# Fitting a nanobody to Leishmania Sm protein F

An arginine stands out on one strand of Sm protein F from Leishmania, with a tyrosine two positions before it and a pair of glutamates just after. This mixed patch of charge and aromatic surface is where our starting design, a 126-residue nanobody, sits.

Target sequence: MEANVPGAFLHSLIGKNVLVKSKWGPVYEGNLVSCDTFMNLQLRNAVEHAKQDTELGEMLLRNNNILYIREEASAS

Starting nanobody: QVQLQESGGGLVAAGGSLRLSCAASGNTFSLDDMGWYRQAPGKERELVASITLISKANYADSVKGRFTISRDNAKNTVYLAMASLKPEDTAVYYCAAEDPGERLFVSSRNVEYDYWGQGTQVTVSS

This is the structural model for those sequences.
């Protein structure tokens, strides 16, 4: 499998809590359930962080709306 | 392109409290993790506390229970509330911010912050 491509990094996040910064302002946190080859993302237990936090449950994030994705940090 | 400006430092007696502020200005849209570092004379700079974009905090062991980091994303400002101060907390305190920019995958939460403030002095007298 291609360990040197972005897909491998993204697949390593499946099952983990992630933080996704959108290009339009909102930040999404949730459990990454799946991703496809076009880097569209499915989140579960998703929360939208904007002017206020909104629980969205399960959602699909389209690649073209994503600025970046990272694993959510653990609180100490 | 981002400026970080600390305030709130000063001289305080042991056992006292201070609150540091750090305001970010400029192209702050993609800022993510922010944090506070400190450097005492003759020592290396060390992480004091960090906070994620969704307010998840991490602390150095030496300050847990005494310091609290928080942030106001609407104001692009991070705060450090310091209580029960000790002489060994004397240092220059620096604000730092991560700017992932257009990095699609951000895999690291390490010490490579992109922007740094000029620092504010905290002096704790015995």

Numbering runs sequentially along each chain, without an antibody scheme. The structures are computed, and every effect described here reflects a prediction of the interface rather than a measurement.

At the outset, the target's Arg70 forms salt bridges with the binder's Asp32, Asp33 and Glu98. The binder's CDR3 loop pairs backbone to backbone with the target's Ile69, while CDR2 covers the target's Leu19, Val27 and Glu29. In each round, a script mutates the binder, and the variant is compared with the incumbent, the best design so far.

## What does phenylalanine in place of Leu104 do?

The mutation is predicted to be neutral. Leu104, in CDR3, makes a backbone hydrogen bond with the target's Ile69. Phenylalanine keeps that bond and adds packing against Ile66 and Ile69, but the extra contact brings no clear gain. The starting design remains the incumbent.

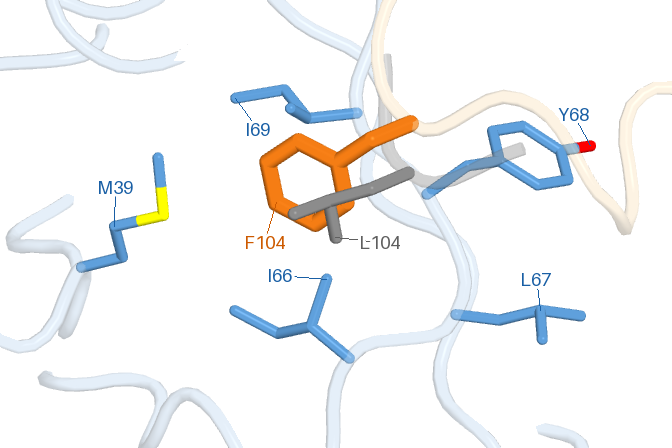
Phenylalanine in place of Leu104 near Ile66 and Ile69, with the old side chain gray, the new one orange and target residues blue. The close-ups each come from a single predicted structure, whose polar contacts are dashed; some don't hold up in repeat predictions, and the text doesn't count them.

## How does arginine in place of Asn58 fare?

The modelled interface is about as good as before. Asn58, in CDR2, hydrogen bonds to Ser76, the target's last residue, whereas arginine finds no lasting partner. The incumbent keeps its asparagine.

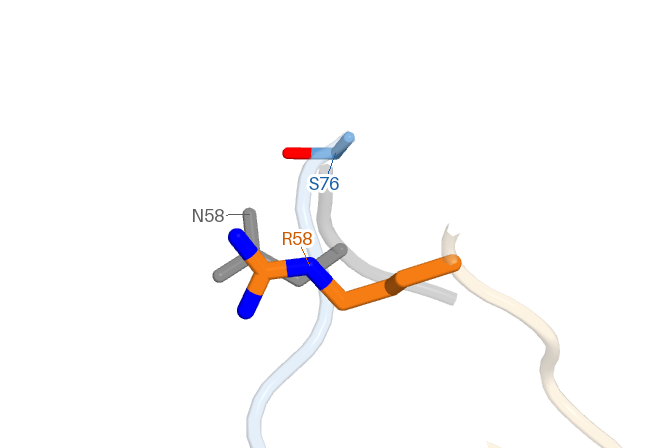
Arginine in place of Asn58, with the target's Ser76.

## And aspartate in place of Asn58?

By the model, binding is about equally likely, and the incumbent stays. Aspartate also loses the bond to the target's Ser76. Since either charge is tolerated, this bond to a chain end probably contributes little.

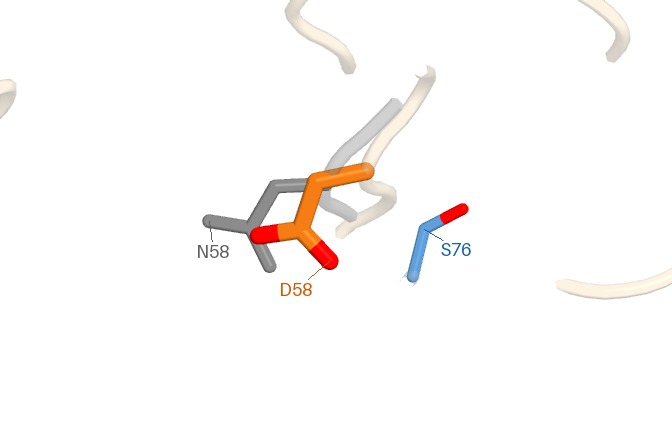
Aspartate in place of Asn58, with the target's Ser76.

## What about serine in place of Thr52, phenylalanine in place of Leu104 and aspartate in place of Arg109?

The modelled interface improves, and this variant becomes the incumbent. In CDR2, Ser52 gives up threonine's faint contact with the target's Ala73. Phe104 lies against the target's Met39, Ile66 and Ile69 and adds a backbone bond to Leu67.

The binder's Arg109 sat close to the target's Arg70, positive beside positive. Aspartate removes that pairing, though it loses arginine's other contacts and approaches the negative Glu71. Next door, the binder's Ser108 gains hydrogen bonds to Arg70 and the backbone of Glu71. Less repulsion around Arg70 is a plausible explanation, but the mutations arrive together and share the credit.

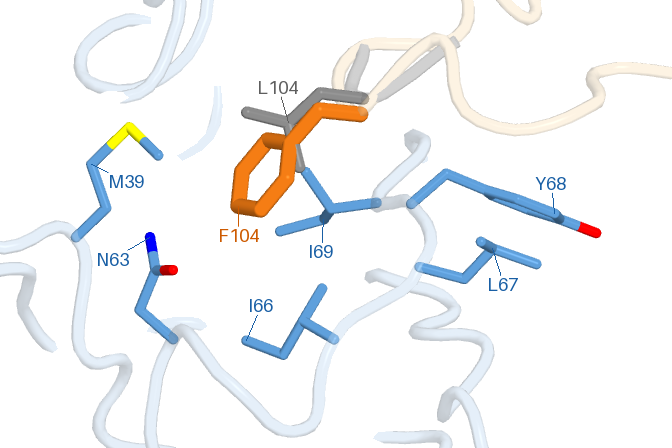
Phenylalanine in place of Leu104, with the target's Met39, Ile66, Leu67 and Ile69.

## What happens with arginine in place of Glu98?

This variant is less likely to bind, by the model, and is dropped. Glu98, in CDR3, forms a salt bridge with the target's Arg70. With arginine there, the model cannot place the binder reliably, probably because attraction has turned to repulsion.

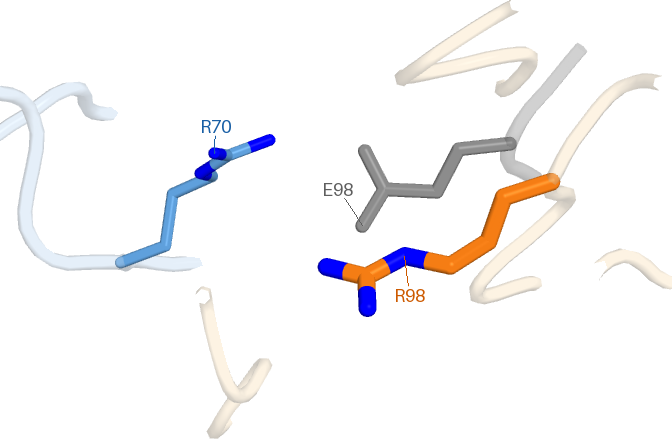
Arginine in place of Glu98, with the target's Arg70.

## Does leucine in place of Phe104 make a difference?

The reversal is predicted to be neutral, so Phe104 stays. Leucine touches the target's Met39 and holds the backbone bond to Ile69, but loses the packing on Ile66 and Ile69 and the bond to Leu67. Either hydrophobic residue seems to serve, which suggests the earlier gain owes more to position 52 or 109.

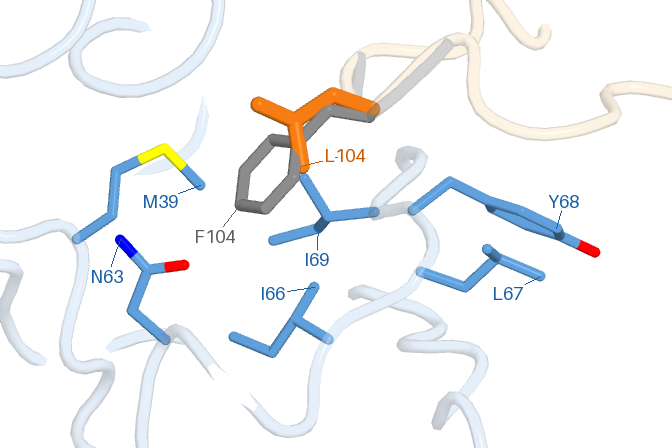
Leucine in place of Phe104, with the target's Met39, Ile66, Leu67 and Ile69.

## What comes of valine in place of Asp33?

The mutation is predicted to be beneficial, and Val33 is carried forward. In the incumbent, this CDR1 aspartate has already lost its salt bridge and only grazes the target's Arg70. Valine grazes it too, so the contacts do not explain the gain.

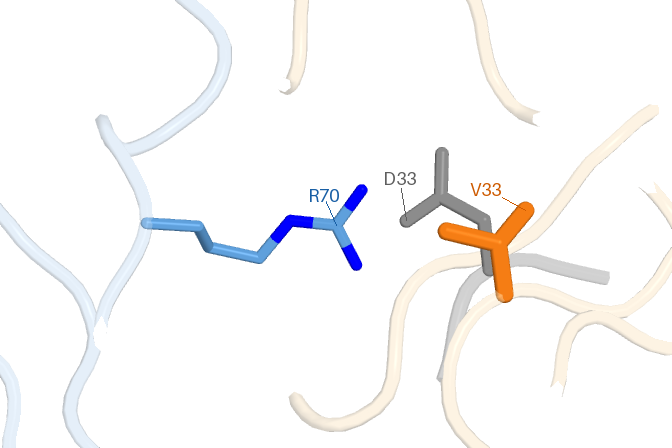
Valine in place of Asp33, with the target's Arg70.

## How does arginine in place of Lys56 compare?

By the model, the nanobody is more likely to bind, making this the new incumbent. Lys56, in CDR2, bridges the target's Glu29 and Glu72. Arginine keeps those salt bridges, hydrogen bonds to the backbone of Ala73 and rests on Ala75, while the binder's Ser52 gains a bond to Glu72. Arginine's broad, charged tip can engage several partners at once, which may suit this acidic patch.

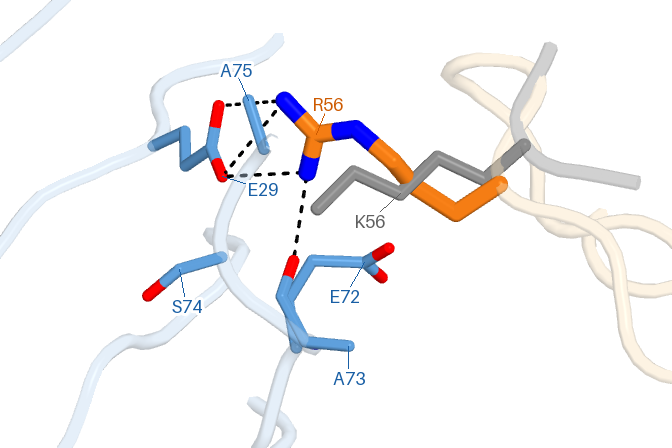
Arginine in place of Lys56, with the target's Glu29, Glu72, Ala73 and Ala75.

## What of arginine in place of Ser52 and aspartate in place of Glu98?

The modelled interface deteriorates sharply, and neither mutation is kept. Arg52 trades serine's hydrogen bond to the target's Glu72 for simple packing, and brings positive charge near Arg70, as the binder's Arg103 now does too. The shorter Asp98 still bridges to Arg70, but the binder's Asp32 loses its hold on the target's Tyr68. Charge crowding is a likely cause, although the two mutations cannot be separated.

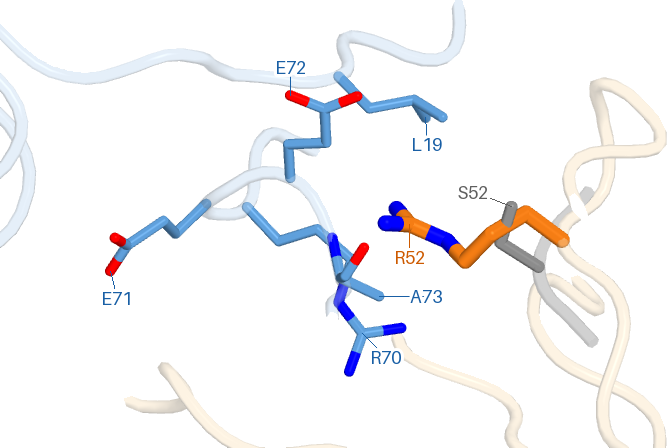
Arginine in place of Ser52, with the target's Arg70, Glu71 and Glu72.

## Where do lysine in place of Arg103 and aspartate in place of Ser108 lead?

Together these CDR3 mutations are predicted to be strongly deleterious, and the incumbent stands. Position 103 only brushes the target with either residue. Ser108, however, hydrogen bonds to the target's Arg70 and the backbone of Glu71, and aspartate keeps no stable contact. It lacks serine's hydroxyl donor and may be repelled by Glu71, making it the likelier, though unproven, culprit.

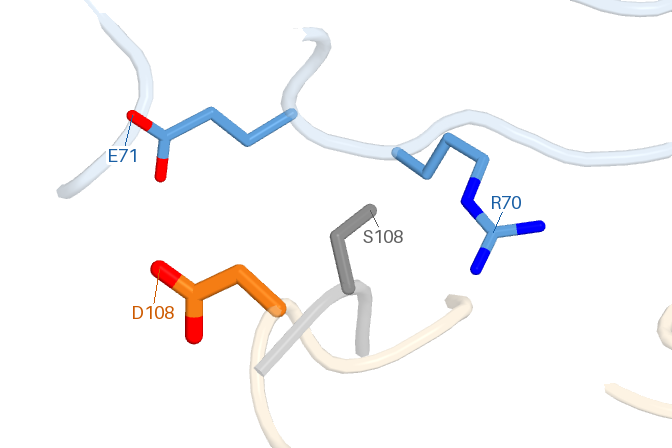
Aspartate in place of Ser108, with the target's Arg70 and Glu71.

## What is the effect of phenylalanine in place of Val106?

Binding becomes far less likely, by the model, so valine stays. Val106, in CDR3, lies against the target's Tyr68 and Arg70 and pairs its backbone with Ile69. Phenylalanine retains only the Tyr68 contact, and some CDR1 and CDR2 contacts vanish too. The ring is probably too bulky to let the backbones meet.

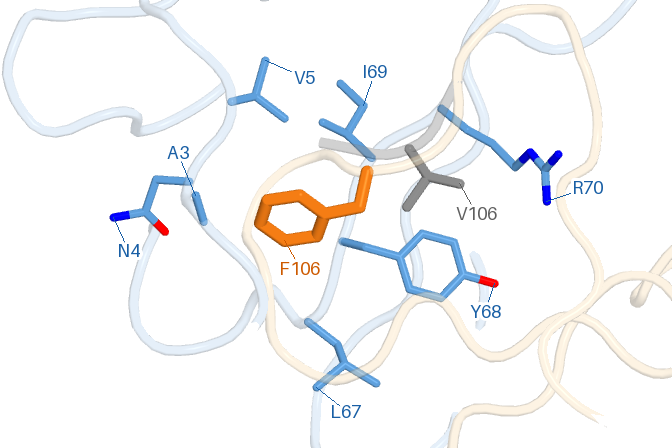
Phenylalanine in place of Val106, with the target's Tyr68, Ile69 and Arg70.

## How does the model take glycine in place of Ser52?

The modelled interface is essentially no better or worse, and Ser52 remains. Glycine cannot make serine's hydrogen bond to the target's Glu72, so that bond appears dispensable.

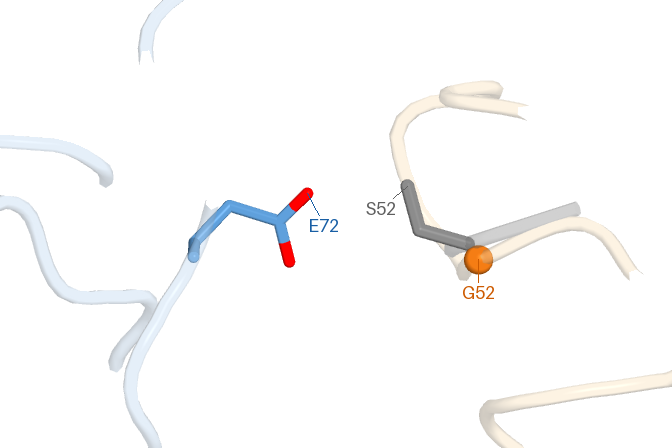
Glycine in place of Ser52, with the target's Glu72.

## What follows from threonine in place of Ser30 and leucine in place of Ile54?

The pair is predicted to be beneficial and joins the incumbent. In CDR1, Ser30 had no regular partner, while threonine lightly touches the target's Leu67 and Tyr68. In CDR2, leucine covers the same target residues as isoleucine: Leu19, Glu29, His49 and Glu72. The binder's Phe29 also regains contact with the target's Lys23. A subtly better fit is possible, but neither mutation is tested alone.

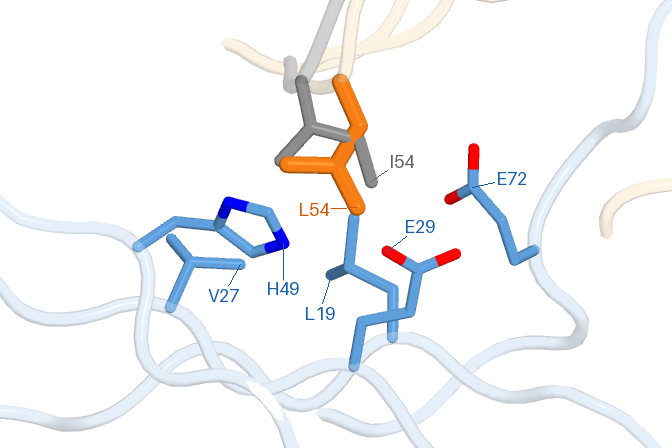
Leucine in place of Ile54, with the target's Leu19, Glu29, His49 and Glu72.

## What does lysine in place of Glu102 bring?

The modelled interface deteriorates, and the mutation is set aside. Glu102, in CDR3, rests on the target's Leu67. Lysine loses that contact, and the binder's Phe29 lets go of the target's Lys21 and Lys23. Another positive charge may be unwelcome near those lysines.

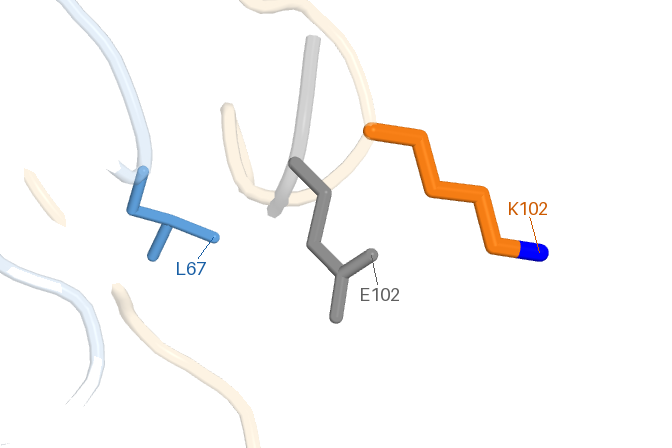
Lysine in place of Glu102, with the target's Leu67.

## How does glycine in place of Pro100 turn out?

The variant is much less likely to bind, by the model, and is discarded. Pro100 sits against the ring of the target's Tyr68, and with glycine no dependable binding pose emerges. The swap removes that packing surface and probably loosens CDR3, since proline restrains a backbone and glycine frees it.

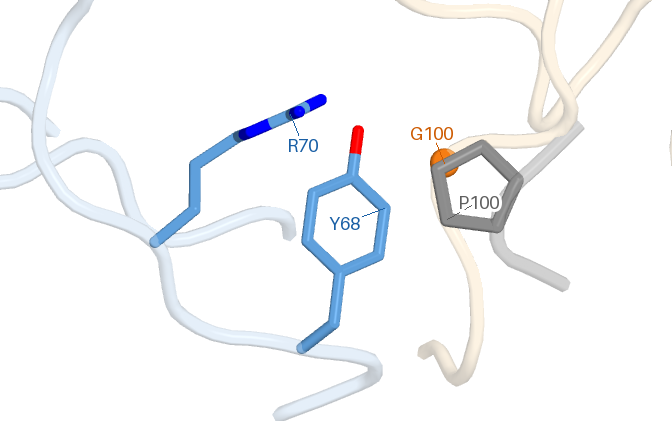
Glycine in place of Pro100, laid onto the earlier design's pose, with the target's Tyr68 and Arg70.

## What about glycine in place of both Thr30 and Pro100?

This combination is predicted to be severely deleterious and is not kept. The incumbent's Thr30 skims the target's Leu67 and Tyr68, and Pro100 lies on Tyr68, but the variant has no reliable pose. Losing proline alone already does this, so little can be learned about position 30.

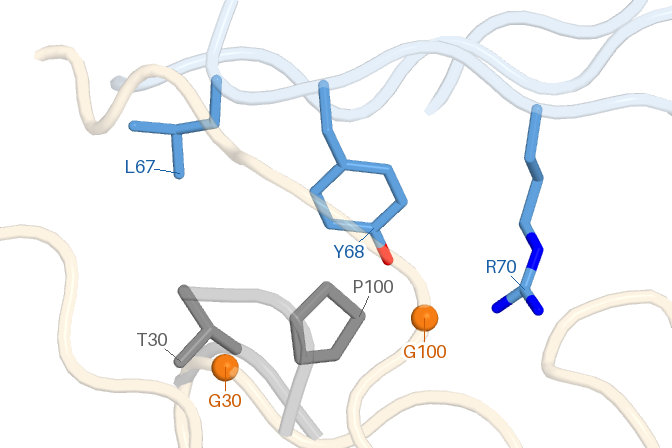
Glycines in place of Thr30 and Pro100, laid onto the earlier design's pose, with the target's Leu67, Tyr68 and Arg70.

## And glycine in place of Pro100 with lysine in place of Glu102?

The modelled interface deteriorates greatly, leaving the incumbent in place. Gly100 hardly reaches the target's Tyr68, and Lys102 loses the Leu67 contact. The binder's Phe29 and Phe104 also lose their backbone bonds to the target's Lys21 and Leu67, respectively. Each mutation is unfavorable alone, and neither rescues the other.

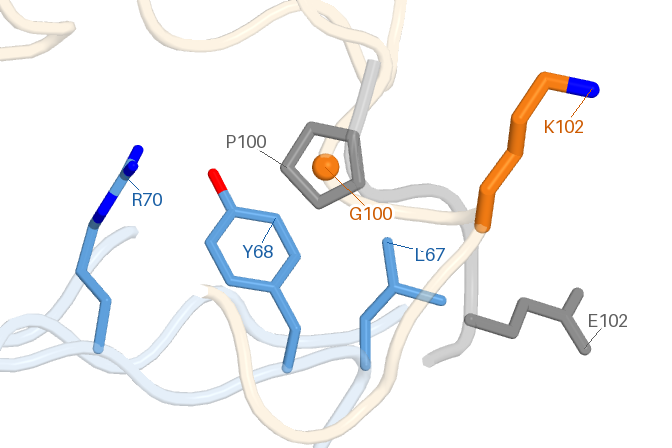
Glycine in place of Pro100 and lysine in place of Glu102, with the target's Leu67, Tyr68 and Arg70.

## What this target wants

The best design is the incumbent from round 13, which differs from the start by Thr30, Val33, Ser52, Leu54, Arg56, Phe104 and Asp109. By the model, it is far more likely to bind than the starting nanobody, though its predicted interface is only moderately confident.

Final nanobody: QVQLQESGGGLVAAGGSLRLSCAASGNTFTLDVMGWYRQAPGKERELVASISLLSRANYADSVKGRFTISRDNAKNTVYLAMASLKPEDTAVYYCAAEDPGERFFVSSDNVEYDYWGQGTQVTVSS

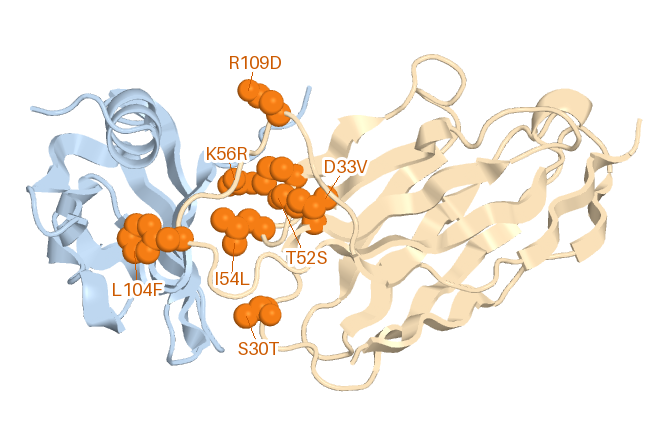
The final complex, with the target pale blue, the binder pale orange and side chains that differ from the start as orange spheres.

The predictions favor a CDR3 that runs along the target's strand from Leu67 to Glu71, with a compact valine at 106 and proline at 100 against Tyr68. Position 104 accepts leucine or phenylalanine. Phe105 covers the target's hydrophobic Pro6, Phe9, Leu10 and Met39, and Phe29 lies against its Lys21, Lys23 and Leu67, though neither is tested by mutation.

Around the target's Arg70, the favored designs carry acids at binder positions 32 and 98 and serine at 108, while valine outdoes aspartate at 33. In CDR2, they pair arginine at 56 with the target's Glu29 and Glu72, keep 52 small, and place aliphatic side chains at 53 and 54 over its Leu19.

The predictions argue against extra positive charge near the target's Arg70, lysine at binder position 102, a bulky ring at 106, glycine at 100 and probably aspartate at 108.